Mutations in an antibody Fv designed against 7,8-dihydroneopterin aldolase

The target is 7,8-dihydroneopterin aldolase from Cyanophyceae.

Target sequence (residues cited without a prefix): MTSTTPDLDAIEISGIRCYGYTGYFPEEQVLGQWFEVDLTIWMDLSVTGSDDQLENTLNYADVVERVTNLLETSRFKTIEKLNAVVIEAVLAFDPVQKVHSRLVKVSPPIPRFEGSIAIAMTRTKGGPA

Starting Fv (heavy chain H: and light chain L:, each numbered sequentially): VH: EVKLEESGGGLVQPGGSMKLSCAASGFTFSDSLMNWVRQSPEKGLEWVAEILSKAFNNAIYYAESVKERFTILRDDSKSSVYLQMNSLRAEDTGIYYCSRYKYFGGYPSPYAGAVWGAGTTVTVSS VL: DIQMTQSPTSLSASVGETVTITCRTSENRLYKITWYQQKQGKSPQVLVYNSFKLKDGVPSRFSGSGSGTQYSLKINSLQPEDFGTYYCQHENGKSITFGGGTKLEIK

Backbone model:
């Protein structure tokens, strides 16, 4: 069955790299580490395409700045919490309807592990309460 | 103050044995990853051995050039790490540094408490 | 073991010049490179870690860059106190590897 939700256009912002201080270990919160974020942001882009007005679209630079600030200044214990806060901040931009955020802890605290750990989350504005 | 003090170096003949000691102070030694790094004019800095903390089962790693000849040991009650060197060769000559890295994020971070001692000199010569 | 080749082996430059020291690795080491400075008769000191992060207290004329299998330390506006030997370093799951070193002489 088709959803009553209209198809939405998407903006993809990839490669937000920040040095941040979220982590369970006290050393992580003092010394920091690299994080990477990829966003997919769903919104209606049809109005901007019709009248070419900036007030009808999302300022991508503001989104990157807000997410960068969160990553750099937050000191949560878990990347799940950090990613949830990132999503809430992006959903707070007026035209945004849905956000997917993939947050990567590039060097997780696993001895001799050469990989990374990512948390991917998706939220819709005004979803279930 | 965080300090690492190496001792036990000196002159030794090829084929001989020597034990280096490193005494640590000013930090919780049992939480630290400890390393030996040596330096010579020919090779520059060369990692020798690492012993992880108790939280990682004191796992041990050696450079291939010293494997089966050298043994790294730690004694957390004395805040000390040791390097037993057997079957010494001329190419083992150098300054031996004790170094601390704290485990952080799946990779030792030099900023996370990288501390080096002043070094102790080992000379393997006839 | 992952190979690490550092160049140049030695370098002479004047105060005020900009120099670049390079390390090549046999595998991708993004975010895993550490740069050290060693002054005569002293143990090595960290300058840059996690490939790009300047250690607190290190002058901003130092910077790290690179990706993939090539990484660089750049020193802008050389000062007399920058004389010494520089090393890159990385770790993998089995070993810790240093570059061969670069001796920097100030004219």
């Amino acid at each position: 069955m088709t959803s009553t939700t209209p198809d939405l256009d998407a903006i993809e912002i990839s490669g937000i790299r920040c040095y941040g201080y979220t982590g369970y270990f006290p050393e992580e919160q003092v010394l920091g580490q690299w994080f990477e974020v990829d966003l997919t942001i769903w919104m209606d882009l049809s109005v901007t395409g019709s009248d070419d007005q900036l007030e009808n679209t999302l300022n991508y630079a503001d989104v990157v700045e807000r997410v960068t600030n969160l990553l750099e200044t937050s000191r949560f214990k878990t990347i799940e919490k950090l990613n949830a806060v990132v999503i809430e901040a992006v959903l707070a931009f007026d035209p945004v309807q849905k956000v997917h955020s993939r947050l990567v802890k590039v060097s997780p605290p696993i001895p001799r592990f050469e990989g990374s750990i990512a948390i991917a989350m998706t939220r819709t504005k005004g979803g279930p309460a | 103050e965080v300090k690492l003090e190496e001792s036990g170096g000196g002159l030794v003949q090829p084929g001989g044995s020597m034990k280096l000691s490193c005494a640590a102070s000013g930090f919780t030694f049992s939480d630290s990853l400890m390393n030996w790094v040596r330096q010579s004019p020919e090779k520059g800095l060369e990692w020798v051995a690492e012993i992880l903390s108790k939280a990682f089962n004191n796992a041990i790693y050696y450079a291939e050039s010293v494997k089966e000849r050298f043994t790294i040991l730690r004694d957390d009650s004395k805040s000390s790490v040791y390097l037993q060197m057997n079957s010494l060769r001329a190419e083992d000559t150098g300054i031996y540094y004790c170094s601390r890295y704290k485990y952080f994020g799946g990779y030792p971070s030099p900023y996370a408490g990288a501390v080096w001692g002043a070094g102790t000199t080992v000379t393997v010569s006839s | 073991d992952i190979q690490m080749t550092q160049s140049p082996t030695s370098l002479s430059a004047s105060v005020g010049e900009t120099v670049t020291i390079t390390c090549r690795t046999s595998e991708n080491r993004l975010y895993k490179i550490t740069w050290y400075q060693q002054k005569q008769g002293k143990s090595p000191q960290v300058l840059v870690y996690n490939s790009f992060k300047l250690k607190d207290g290190v002058p901003s004329r130092f910077s790290g860059s690179g990706s993939g299998t090539q990484y660089s330390l750049k020193i802008n506006s050389l000062q007399p106190e920058d004389f010494g030997t520089y090393y890159c370093q990385h770790e993998n799951g089995k070993s810790i590897t240093f570059g061969g070193g670069t001796k920097l002489e100030i004219k």

All structures and effects on binding are computed, and none has been tested experimentally.

Round 1 introduces L:K32R in CDR-L1, and the variant is predicted to bind worse than the starting baseline. L:Lys32 forms a salt bridge with Glu114, in a target loop, and a hydrogen bond to its backbone. Arginine keeps the charge, but the complex cannot be modeled reliably, so its larger head group may fit poorly among these particular neighbors.

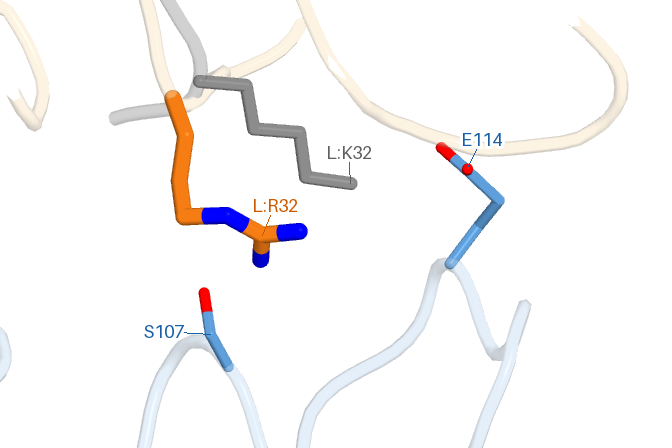
L:K32R beside Ser107 and Glu114, with the old side chain gray, the new one orange and target residues blue. Each close-up shows one of several predicted models, with close polar atoms joined by dashes; only those that persist from model to model count as bonds in the text.

Round 2 combines H:F104V and H:G113M in CDR-H3 with L:G93S in CDR-L3, leaving computed binding about the same. The pose shifts, and valine only grazes the helical Glu27, against which H:Phe104 rested. H:Met113 makes no lasting contact, and L:Ser93 retains the backbone hydrogen bonds to Arg112 and Glu114. The baseline stands.

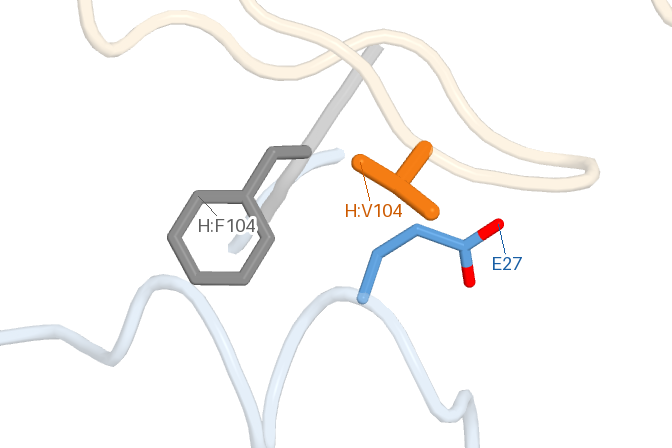
H:F104V near Glu27.

With H:E50N in round 3, computed binding goes down. H:Glu50 in CDR-H2 forms a salt bridge with Arg112 in the target loop. Neutral asparagine cannot supply that charge pairing, which probably explains why no dependable pose emerges.

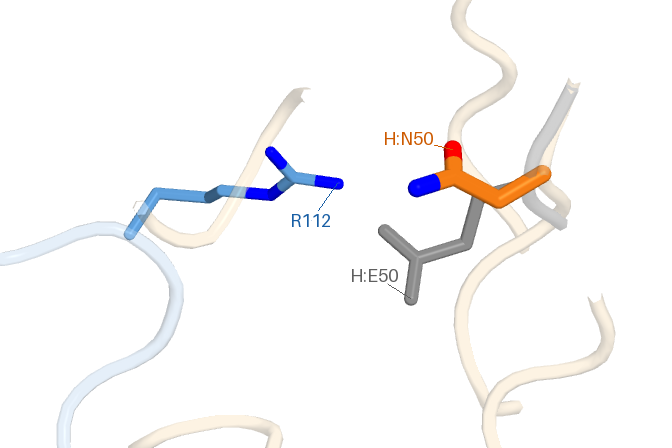
H:E50N near Arg112.

Round 4 makes H:G105Y, L:Y31F and L:F52L, a set predicted to bind worse. In the baseline, L:Tyr31 of CDR-L1 lies against Arg17, Trp34 and Val106 and hydrogen bonds to Glu36, while L:Phe52 of CDR-L2 rests on Trp34. The mutations remove a hydroxyl and a ring there, and add bulk where H:Gly105 brushes Pro109. The resulting pose is uncertain, and their effects cannot be separated.

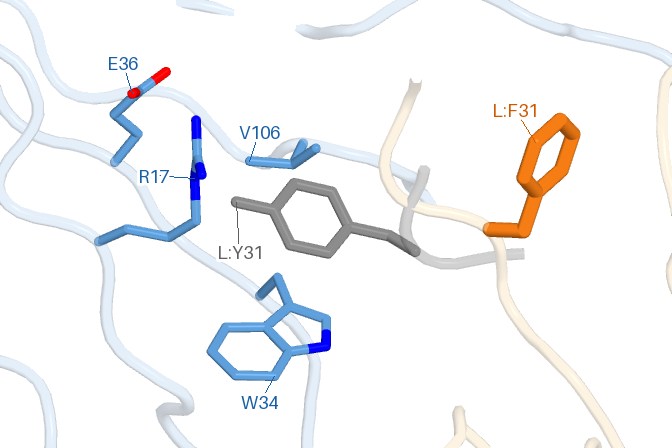
L:Y31F with Arg17, Trp34, Glu36 and Val106.

In round 5, L:E91Y in CDR-L3 lowers computed binding. L:Glu91 has only marginal contact with Glu114, and the tyrosine variant gives no trustworthy pose, so the contacts do not explain the decline.

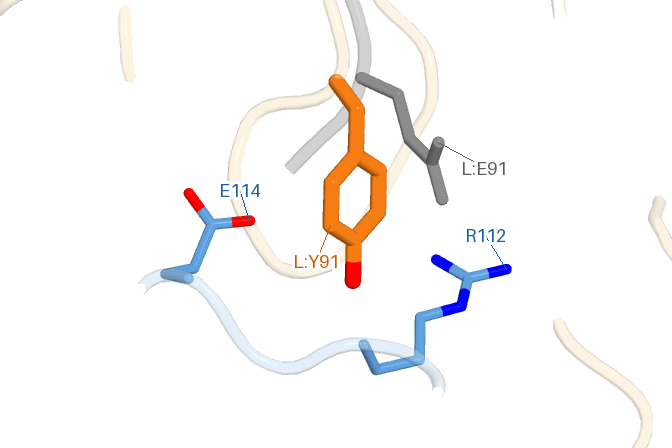
L:E91Y near Arg112 and Glu114.

Round 6 brings together H:P108L, L:R29I and L:N92G. The design is predicted to bind better and becomes the baseline. In a shifted pose, H:Leu108 of CDR-H3 reaches Glu27 and Leu31 on the target helix, where proline had no stable contact. L:Ile29 in CDR-L1 gives up the arginine's salt bridge to Glu114 and skims Ser107, while L:Gly92 remains peripheral.

Nearby, L:Leu30 gains contact with Val106 and a backbone hydrogen bond to Ser107. However, L:Lys32 loses its bonds to Glu114, L:Tyr31 loses its bond to Glu36, and L:Glu27 approaches the like-charged Glu114. The new nonpolar packing may outweigh these costs, although no single mutation can be credited.

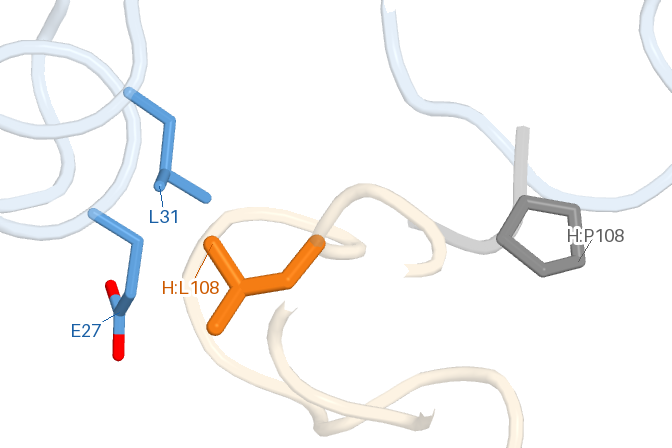
H:P108L with Glu27 and Leu31.

Round 7 pairs H:G105L with L:N50L, and computed binding goes down. L:Asn50 in CDR-L2 hydrogen bonds to the strand residue Tyr19 and, through its backbone, to Trp34. Leucine has no polar side chain to offer Tyr19, and a leucine replacing H:Gly105 could crowd Phe25 and Glu27. Either might be responsible, as the variant has no reliable pose.

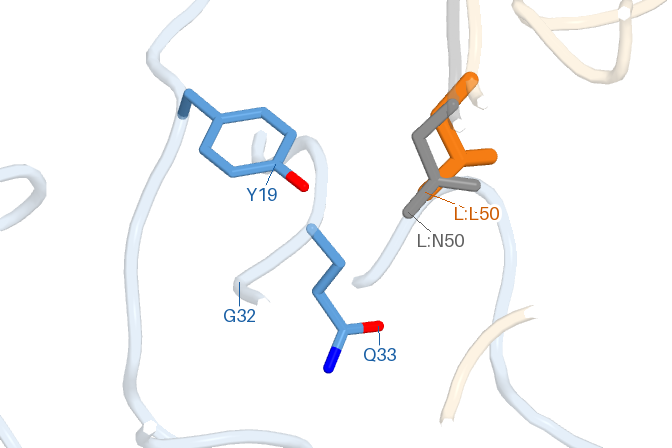
L:N50L with Tyr19, Gly32 and Gln33.

The round 8 combination of H:Y107H, L:Y49W and L:G92S is predicted to bind far worse. H:Tyr107 in CDR-H3 covers Pro109, Ile110 and Pro111, a nonpolar stretch that plausibly suits a smaller, more polar histidine less well. The other mutations enlarge residues at the margins, framework L:Tyr49 by Tyr19 and Leu31, and L:Gly92 by Arg112 and Glu114. With the binding mode unresolved, the cause remains open.

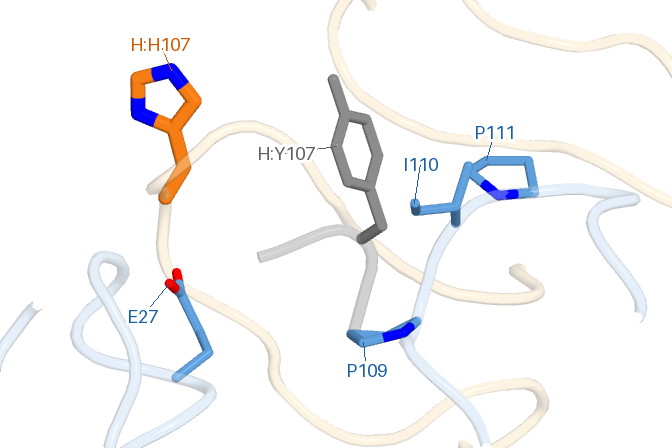
H:Y107H with Glu27, Pro109, Ile110 and Pro111.

Computed binding goes down with H:S109D and L:L30Y in round 9. L:Tyr30 preserves the leucine's contacts with Val106 and Ser107, and H:Asp109 touches Leu31 as lightly as serine did. A charge beside that hydrophobic residue may be costly, but the contacts show no clear cause.

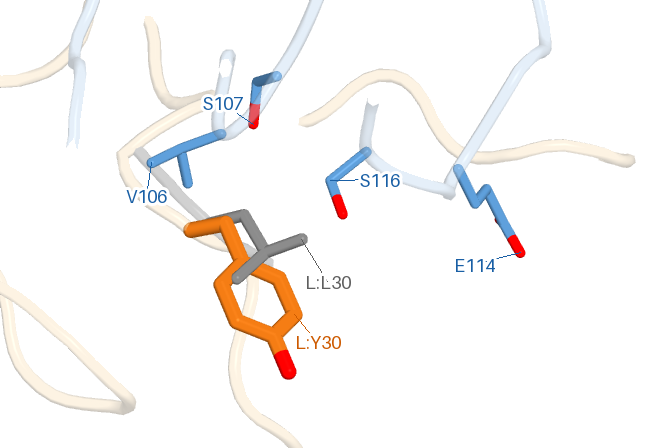
L:L30Y with Val106, Ser107, Glu114 and Ser116.

Round 10 makes the single mutation L:F52I, which is predicted to bind better and is carried forward. Isoleucine lies against the same strand residues as phenylalanine, Tyr19 and Trp34, and H:Pro110 gains packing on Leu31. A compact, branched side chain may fit this aromatic surface more closely and let CDR-H3 settle against the helix.

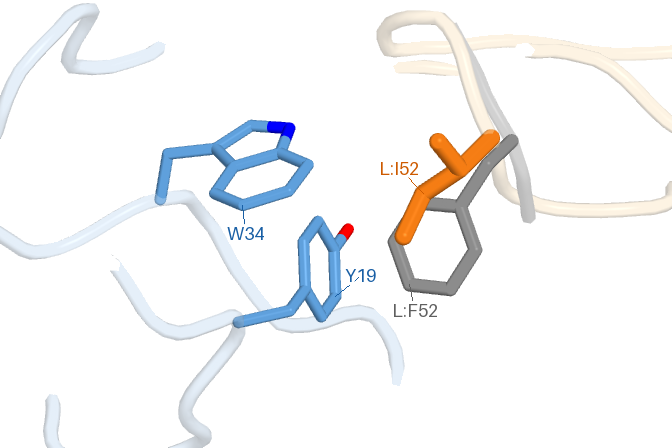
L:F52I with Tyr19 and Trp34.

In round 11, H:F56L, H:L108I and L:G93L together lower computed binding. H:Leu56 in CDR-H2 still meets Pro111. H:Ile108 gains packing on Pro111 and a main-chain hydrogen bond with Pro109, whereas H:Leu108 has no persistent contact in the current baseline. L:Leu93 adds packing on Arg112 and Glu114, and the repulsion from L:Glu27 disappears. These apparent gains do not explain the result, though losing an aromatic ring over proline or a flexible glycine could contribute.

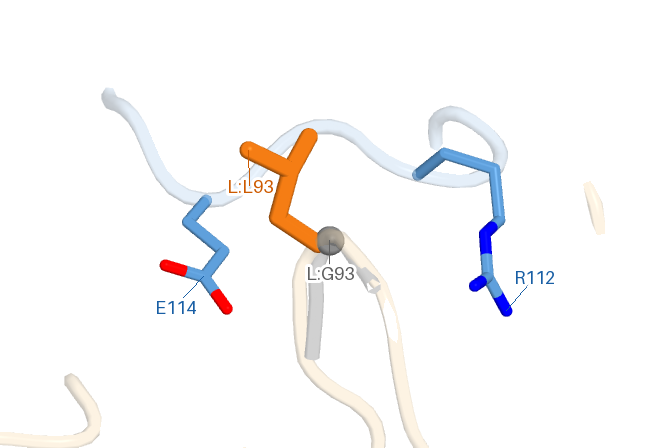
L:G93L with Arg112 and Glu114.

The round 12 variant, L:K53I in CDR-L2, is predicted to bind worse. Isoleucine maintains contact with Tyr19 but cannot make the lysine's hydrogen bond to Tyr21. H:Pro110 also leaves Leu31, while H:Tyr107 picks up Glu27. The lysine seems useful both for its hydrocarbon stem and for its polar tip.

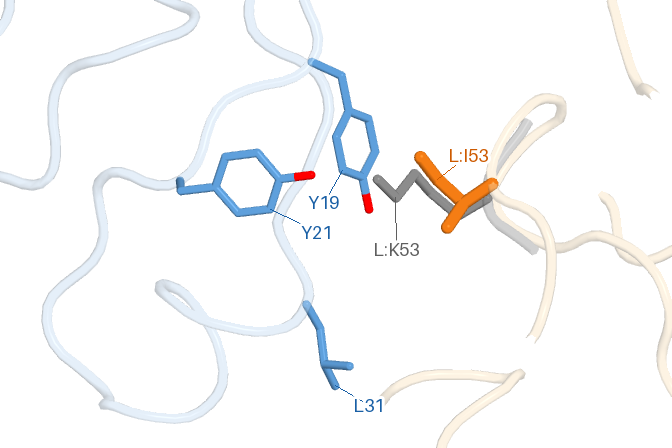
L:K53I with Tyr19, Tyr21 and Leu31.

Round 13 revisits L:K32R and L:E91Y as a pair. Computed binding goes up, and both enter the baseline. Where lysine contacted Ser107 and bonded to the Phe113 backbone, L:Arg32 lies against Ser107 and Glu114 and hydrogen bonds to the backbones of Phe113, Glu114 and Gly115. Its several donor groups appear well suited to this loop.

L:Tyr91 makes no stable target contact, but L:His90 gains a hydrogen bond to Glu114, and L:Glu27 no longer sits close to that acid. H:Tyr103 and H:Leu108 gain packing on Pro111 and Pro109, respectively. Each mutation alone lowered computed binding in the starting design, so the benefit may depend on their pairing, on the intervening mutations, or on both.

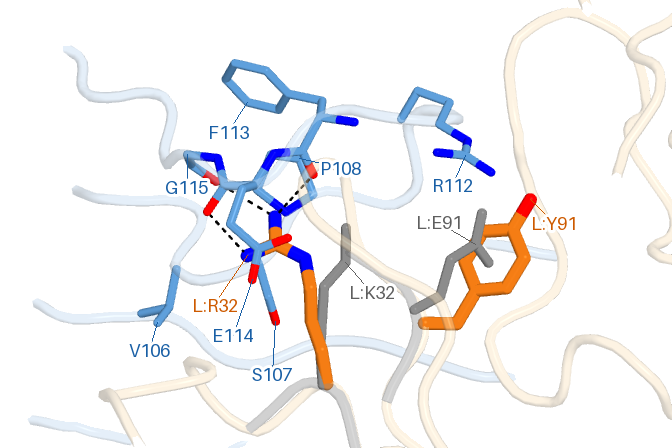
L:K32R and L:E91Y with Val106 to Pro108 and Arg112 to Gly115.

With L:Y31W, L:N50K and L:I52D, the round 14 design is predicted to bind far worse. All three original residues contact Trp34, and the latter two also meet Tyr19. A larger ring and a new lysine near Arg17, together with an acid on the aromatic patch, probably disrupt this surface. No credible pose is available to distinguish their contributions.

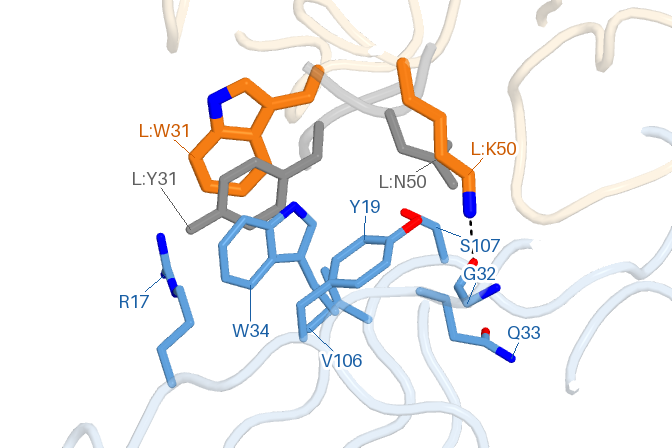
L:Y31W and L:N50K with Arg17, Tyr19, Gly32 to Trp34, Val106 and Ser107.

Round 15 applies H:G105D, H:S109G and L:G93Y, and computed binding goes down. L:Tyr93 adds packing on Arg112 and Glu114 and a backbone bond to Arg112, and H:Tyr111 reaches Pro109. However, H:Asp105 sits near the like-charged Glu27, and H:Gly109 loses the serine's slight contact with Leu31. H:Tyr107 releases Glu28 and Pro109, and H:Leu108 loses its main-chain bond with Pro109. Loosening of CDR-H3 may outweigh the gains.

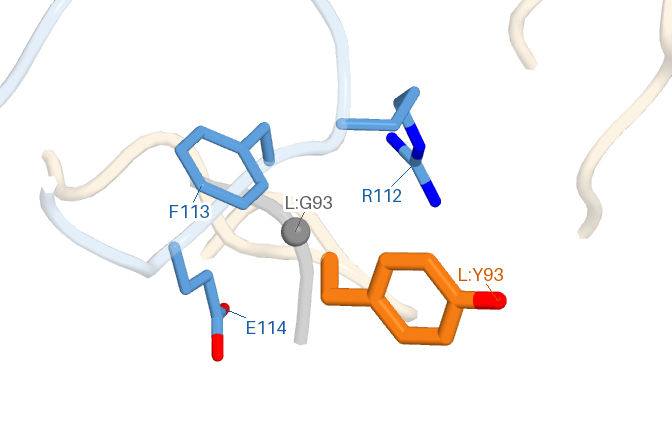
L:G93Y with Arg112, Phe113 and Glu114.

In round 16, H:F104V with L:L30N leaves computed binding essentially unchanged, and the baseline is retained. Neither residue at H:104 makes a lasting contact. L:Asn30 keeps the packing on Val106 and the bond to Ser107, which uses the binder's backbone and so need not depend on the side chain.

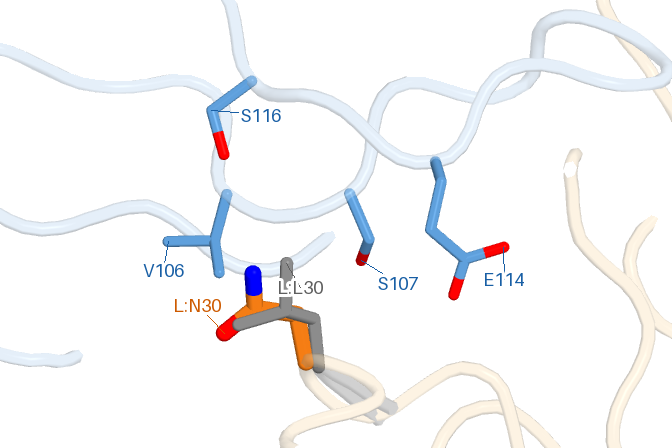
L:L30N with Val106, Ser107, Glu114 and Ser116.

The best design overall comes from round 13 and carries H:P108L, L:R29I, L:K32R, L:F52I, L:E91Y and L:N92G. It is predicted to bind far better than the starting Fv, with moderate confidence in the modeled interface.

Final Fv: VH: EVKLEESGGGLVQPGGSMKLSCAASGFTFSDSLMNWVRQSPEKGLEWVAEILSKAFNNAIYYAESVKERFTILRDDSKSSVYLQMNSLRAEDTGIYYCSRYKYFGGYLSPYAGAVWGAGTTVTVSS VL: DIQMTQSPTSLSASVGETVTITCRTSENILYRITWYQQKQGKSPQVLVYNSIKLKDGVPSRFSGSGSGTQYSLKINSLQPEDFGTYYCQHYGGKSITFGGGTKLEIK

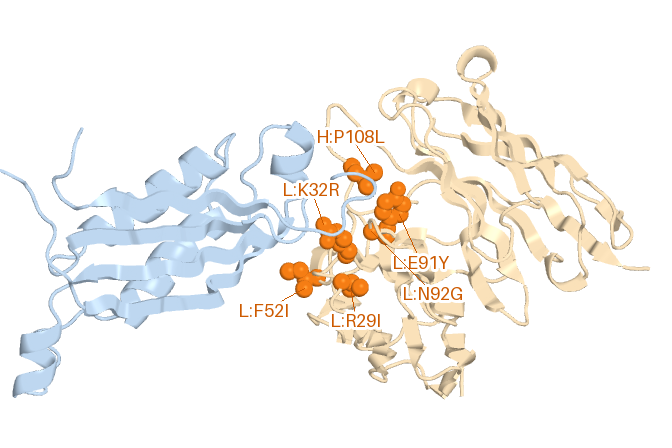
The final complex, with the target pale blue, the binder pale orange and side chains that differ from the start as orange spheres.

Against this target, the predictions favor charged and polar partners along the loop from Arg112 to Gly115. These are an acid at H:50 for Arg112, arginine at L:32 for the loop backbone (in the final background, with L:Tyr91), and hydrogen bonds to Glu114 from L:His90 and the backbone at L:93 and L:94. Leu31, Pro109 and Pro111 are best covered by aromatic and aliphatic side chains, notably H:Phe56, H:Tyr107, H:Leu108 and H:Pro110.

Around Tyr19 and Trp34, the models favor tyrosine at L:31, a small polar residue at L:50, a branched hydrophobe at L:52, and lysine at L:53 to reach Tyr21. H:104 appears tolerant, and L:30 accepts asparagine. The predictions argue against neutralizing H:Glu50 or making L:53 nonpolar. They also suggest avoiding new charges on the aromatic patch, acids near the target helix, replacement of H:Gly105 and large residues at L:93, although these were tested only in combinations.